# Tuning a minibinder against a Corynebacterium Asp23/Gls24 protein

The starting design was a helical minibinder of 63 residues, modelled against an Asp23/Gls24 family envelope stress response protein from Corynebacterium.

Target sequence, possibly one domain of the protein: MTTPSPSSQPEQRFQLFLDAAQRIKEAVTSLEGVAGLSAGSFGEISLLFAGARVGGIRKPSPREDTAIEIHVVVDVAAEKVLQELGTEIRRAAMAACPQLKRVDVIFADATLGTHV

Starting binder: RITFEELLEMGRKKLEEIRAKYGPHPRPELTTAILYDFLSRVARRNGIQADELIRFVIRIVLQ

The two are predicted to dock like this:
Amino acid sequence: MTTPSPSSQPEQRFQLFLDAAQRIKEAVTSLEGVAGLSAGSFGEISLLFAGARVGGIRKPSPREDTAIEIHVVVDVAAEKVLQELGTEIRRAAMAACPQLKRVDVIFADATLGTHV
Amino acid sequence: RITFEELLEMGRKKLEEIRAKYGPHPRPELTTAILYDFLSRVARRNGIQADELIRFVIRIVLQ
């Protein structure tokens, strides 16, 4: 009696809401070698929410909330190996949002570090 | 296994090769196309997605 049928449980689809998007961005931009994220020339690389946006992250498929692209501005002064930085970024995003199944890292721009 | 500075140096070295083959003032569109093709292959071999970064590198190289 206390064990409901599995087929009667609602399937919960993960939705990538503003709080998760902000956690992902904060985790990634805190990494050494990341100067920031790139929202593209027209702000087109963004997650959009009611009254808010998170620049530098997009869903390549609008109906799939477990796959994202992160468009990265590289901090040149950190001298990171780009493959390793990409792995660190993916891992940080997935740690911030464990429901992510795919994180594509796209190196979009570079700058000198923000601390100087 | 590649840093941003190594991409930049590879681009500069490739520009020297282009100038050796086509003269000191090759057409800008040809030069850009050759640099892009070369650096895109480097990025792909290193498993990174960097097309926009590569365009930035090319602008620096051709300054």

The binder gripped two neighboring parts of the target. Its first few residues lay against the target stretch from V76 to Q83, with a backbone hydrogen bond between binder I2 and target L82. Its third helix and the preceding loop ran along target I106 to A110, where binder Q49 and L53 bonded to the backbone of F107. Binder F4 and I48 each bridged the two parts.

All structures and shifts in binding described here come from computation, and none was checked by experiment. Each round altered the parent, meaning the best design up to that point, and was judged against it.

## Round 1: Q49V and L53R

Binder Q49 rested on target I106, and L53 on target F107, D109 and A110. Changing them to valine and arginine was predicted to be severely damaging, and the variant could not be placed reliably. A charged arginine may fit poorly beside the F107 ring, although neither change was tested alone.

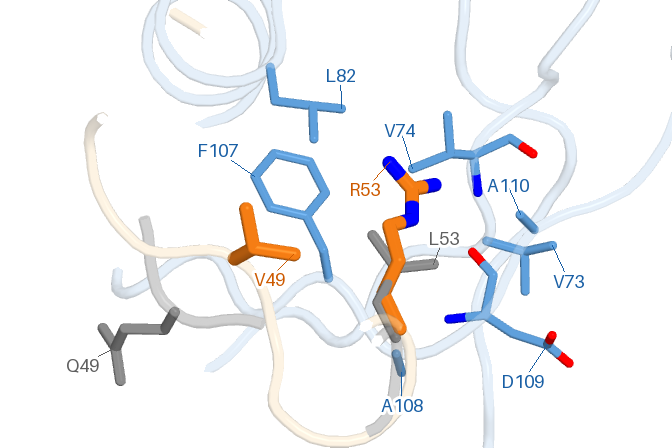
L53R and Q49V, laid onto the parent's pose near target F107, D109 and A110, with old side chains in gray, new ones in orange and target residues in blue. In every panel, a dashed line is a polar contact in that particular model; the text goes by what most predictions agree on, which may be fewer bonds.

## Round 2: L7M and E52I

Binder L7, which had no consistent target contact, became methionine, while E52, which lay against target A108, became isoleucine. Predicted binding was much weaker. No dependable complex emerged, so contacts could not show which change was responsible.

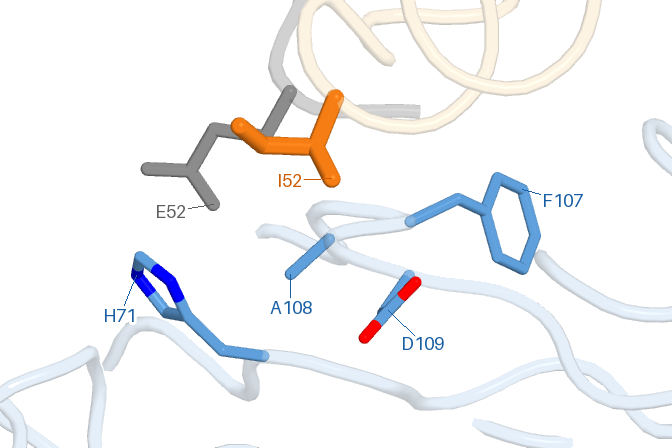
E52I beside target H71, F107, A108 and D109.

## Round 3: R1S

The binder's first residue, R1, only grazed target V81 and Q83. Replacing it with serine was predicted to be advantageous, and this variant became the parent.

S1 still brushed V81, and elsewhere binder F4 and F56 both gained contact with target L112. Shedding a long, charged side chain that did little may have let the binder settle more closely.

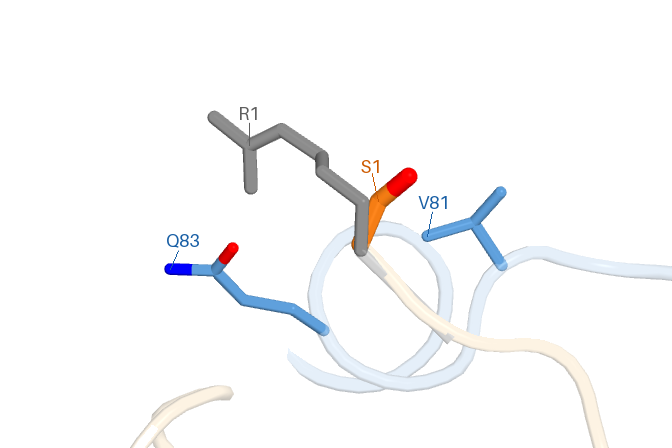
R1S next to target V81 and Q83.

## Round 4: D51N

D51, in the binder's third helix, made no lasting contact with the target. Its change to asparagine was strongly disfavored by the calculation.

The binder shifted, N51 just reached target A110, and both contacts with target L112 disappeared. Aspartate often stabilizes the start of a helix, so its charge may have supported the interface indirectly.

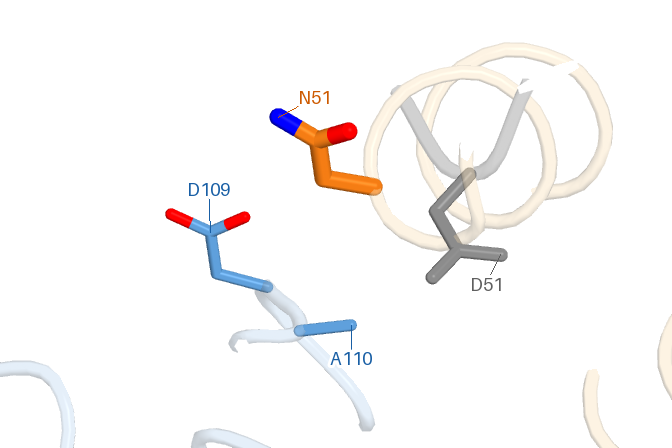
D51N near target D109 and A110, with the parent laid onto the new pose.

## Round 5: F56I

The ring of binder F56 sat against target A110 and L112. Isoleucine was predicted to be tolerated, with essentially unchanged binding, and the parent was kept. I56 leaned on target D109 instead, suggesting that an aromatic ring was not essential here.

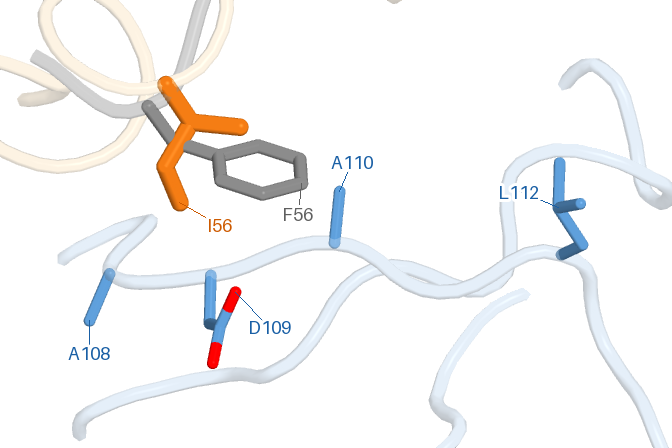
F56I among target A108, D109, A110 and L112.

## Round 6: T3I

In the parent, binder T3 nestled against target K80 and V81. With isoleucine there, the design was expected to be a far weaker binder, and it found no convincing position on the target.

Both side chains are branched, but only threonine has a hydroxyl. Sitting just before the first helix, that group may have capped it and steadied the binder's opening segment.

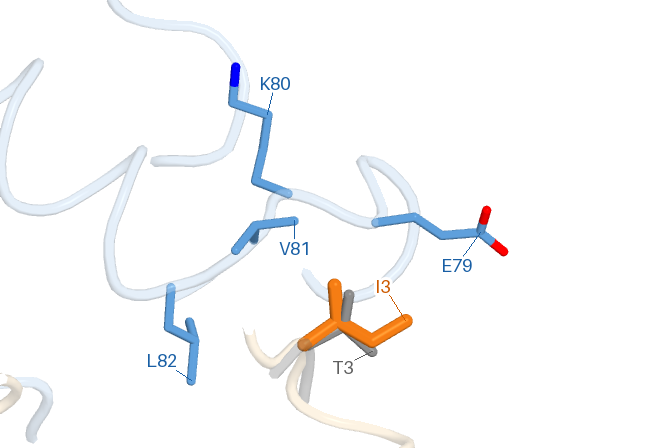
T3I beside target E79, K80, V81 and L82.

## Round 7: I2V and N46T

Binder I2 shared a backbone hydrogen bond with target L82, while N46 only skimmed target Q83 in this parent. Valine and threonine in their places made predicted binding much weaker.

The binder adopted a different pose, in which neither new residue held a contact. The pair may have loosened the grip around L82 and Q83, but their separate effects were unknown.

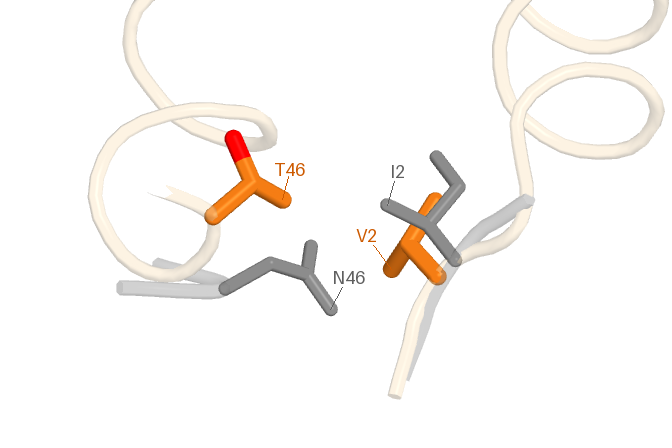
I2V and N46T, with the parent laid onto the new pose and no target residue near enough to draw.

## Round 8: S1V and T3E

Valine replaced binder S1, which lightly touched target V81, and glutamate replaced T3, which contacted target K80 and V81. The calculation heavily disfavored the pair and gave no trustworthy pose. Loss of the threonine could explain both this result and round 6, though S1V may have contributed.

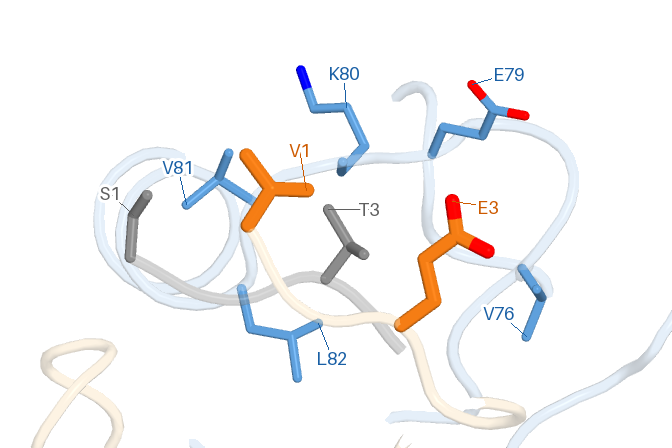
T3E and S1V near target V76 and E79 to L82.

## Round 9: F4I and I48T

Binder F4 pressed on target V76, A110 and L112, and binder I48 on target L82, Q83 and F107. Changing them to isoleucine and threonine was predicted to be highly damaging.

The variant's placement was uncertain. Shrinking one bridging side chain while making the other smaller and more polar probably removed too much hydrophobic packing.

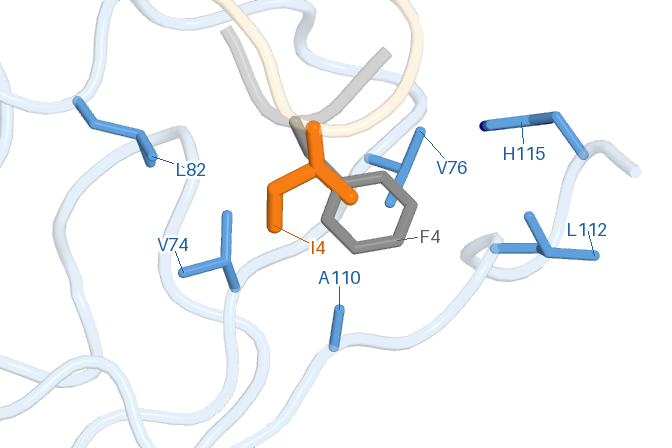
F4I among target V76, L82, A110 and L112.

## Round 10: E5D and F56V

Binder E5, lying on target V76, was shortened to aspartate, and F56, lying on target A110 and L112, was cut down to valine. The result was expected to be a much weaker binder.

It docked differently, with neither new residue consistently reaching the target. Since isoleucine had been tolerated at position 56, loss of the ring alone seemed an unlikely cause. The still smaller valine, the shorter acid or both may have been responsible.

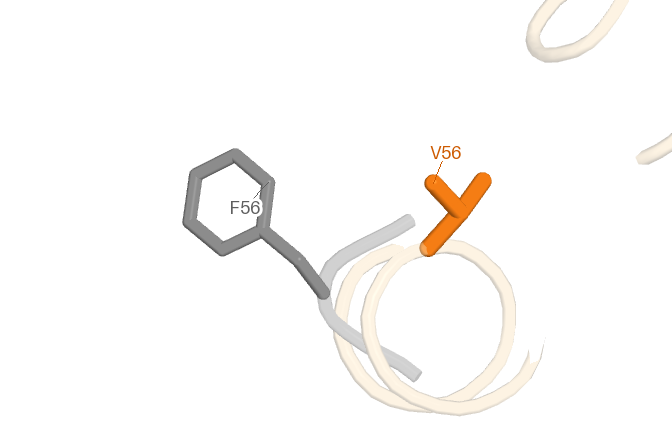
F56V, with the parent laid onto the new pose and no target residue within drawing range.

## Round 11: T3W

Tryptophan took the place of binder T3 against target K80 and V81. Predicted binding was far weaker, and no reliable bound arrangement was found. Isoleucine and tryptophan differ greatly in size, so their shared outcome pointed to something particular to threonine, perhaps its hydroxyl.

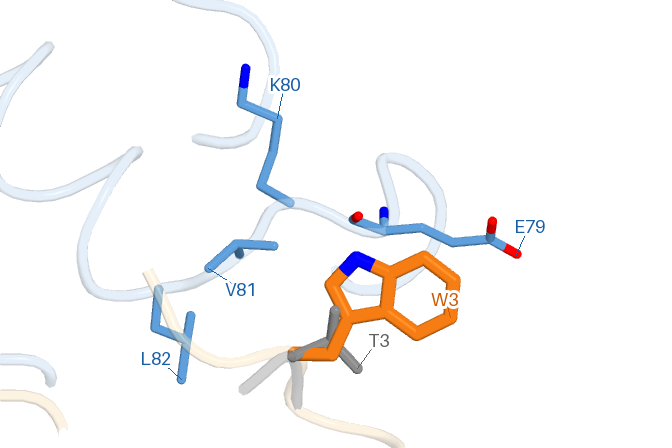
T3W, laid onto the parent's pose beside target E79 to L82.

## Round 12: I2M and F56K

Binder I2, bonded through its backbone to target L82, became methionine, and F56, resting on target A110 and L112, became lysine. The calculation favored this variant, and both changes joined R1S in the new parent.

M2 kept the backbone bond. K56 formed a salt bridge with target D109 and a hydrogen bond to the backbone of A110, although binder F4 lost touch with target L112. Giving the acidic D109 a positive partner was a plausible source of the gain, but methionine may also have helped.

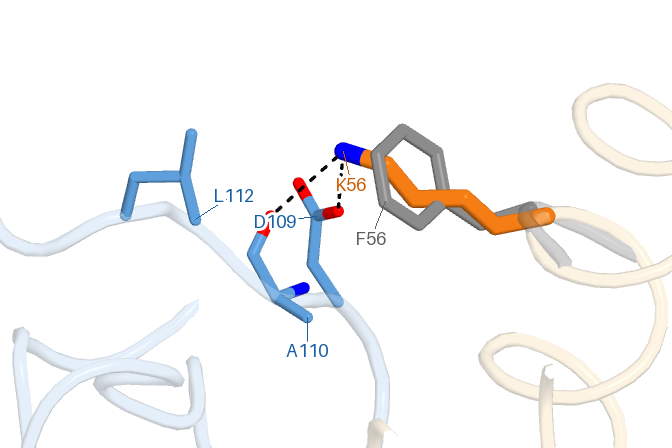
F56K beside target D109, A110 and L112.

## Round 13: S1W and F4Y

Binder S1 now sat against target V81, and F4 against target V76 and A110. Enlarging them to tryptophan and tyrosine was predicted to be damaging.

W1 made only glancing contact with target V81 and Q83, while Y4 kept both of the old ring's partners. The loose fit of W1 resembled that of the original arginine, suggesting that bulk was unhelpful there. The tyrosine hydroxyl might also have been costly in a nonpolar spot.

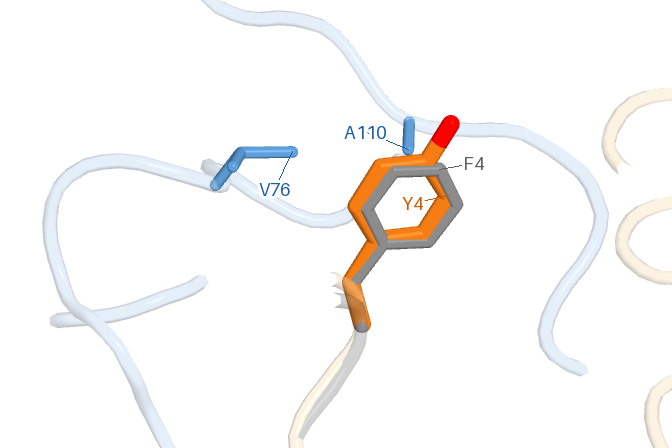
F4Y with target V76 and A110.

## Round 14: E5R and E52D

Arginine replaced binder E5, which touched target V76, and aspartate replaced E52, which touched target A108. Predicted binding was stronger, and both changes were carried forward.

R5 retained the V76 contact and also reached target E79, forming a salt bridge. D52 stayed against A108. Swapping a negative charge for a positive one near E79 offered a likely explanation, although the two changes were not separated.

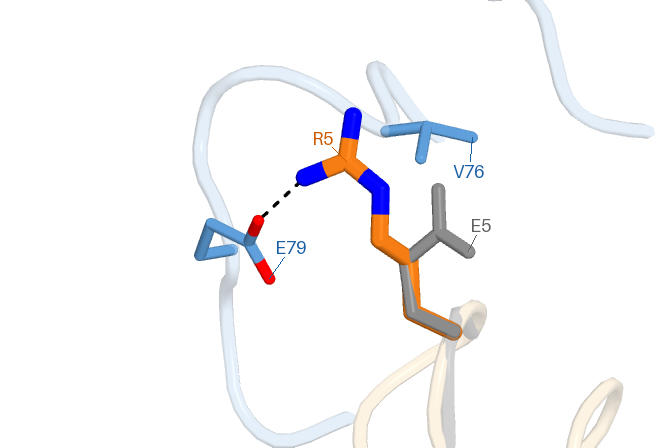
E5R with target V76 and E79.

## Round 15: R5V and K56N

Binder R5 lay on target V76 and paired with E79, while binder K56 paired with target D109 and bonded to the A110 backbone. With valine and asparagine in these positions, the design was expected to be a weaker binder.

V5 scarcely reached V76, and N56 made hydrogen bonds to D109 and the backbone of target A108. These neutral contacts apparently did not make up for the lost salt bridges.

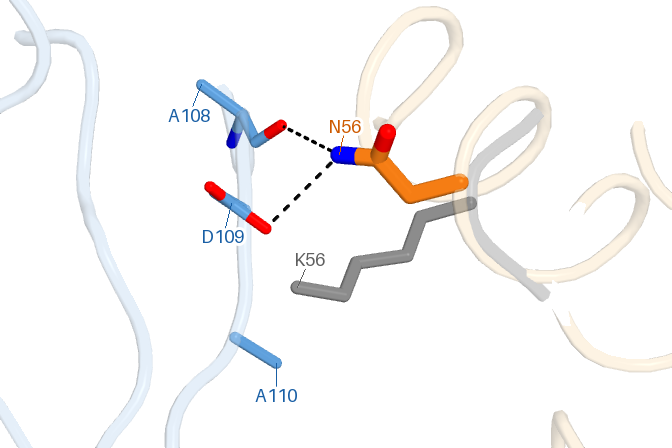
K56N from the paired change, near target A108, D109 and A110.

## Round 16: K56N

Binder K56, the partner of target D109 and A110, was changed to asparagine on its own. This was predicted to be very damaging, and the parent was retained.

N56 hydrogen-bonded to D109, but the salt bridge and the bond to A110 were gone, which suggested that lysine's charge and reach mattered. The setback was larger than with R5V included. The bond to target A108 seen then was absent here, but the contacts did not fully explain the difference.

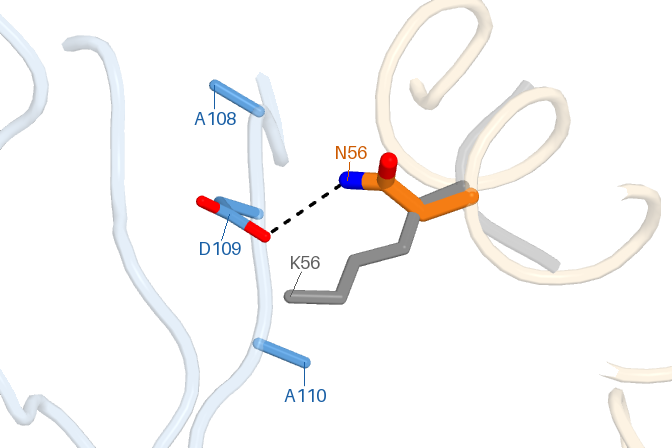
K56N alone, near target A108, D109 and A110.

## The final design and what the target wants

The best design was the round 14 variant, carrying R1S, I2M, E5R, E52D and F56K. Its predicted binding was far stronger than that of the start, and its interface was modelled with confidence.

Final binder: SMTFRELLEMGRKKLEEIRAKYGPHPRPELTTAILYDFLSRVARRNGIQADDLIRKVIRIVLQ

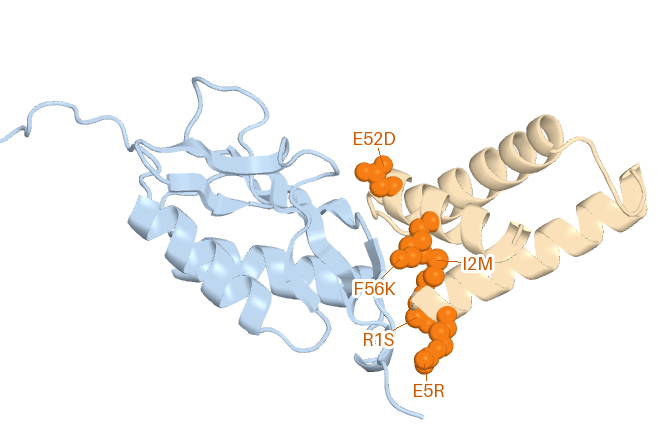
The whole final complex, with the target in pale blue, the binder in pale orange and side chains that differ from the start as orange spheres.

The predictions favored a binder anchored by backbone hydrogen bonds, from position 2 to target L82 and from position 49 to target F107. Between these anchors, nonpolar F4, I48 and L53 covered target V76, L82, F107 and A110, while binder N46 bonded to target Q83. Making that nonpolar group smaller, more polar or charged was disfavored, though always in paired changes.

Around this center, the calculation preferred designs with long, positive side chains facing the target's acids: arginine at binder position 5 for E79 and lysine at 56 for D109. The evidence was firmer for lysine, whose replacement was tested alone. It also favored a small serine at position 1, threonine at 3 and aspartate at 51. By these predictions, a binder should avoid bulk at position 1, hydrophobic replacements for T3, asparagine in place of K56, and neutralizing D51, even though that residue had no steady contact with the target.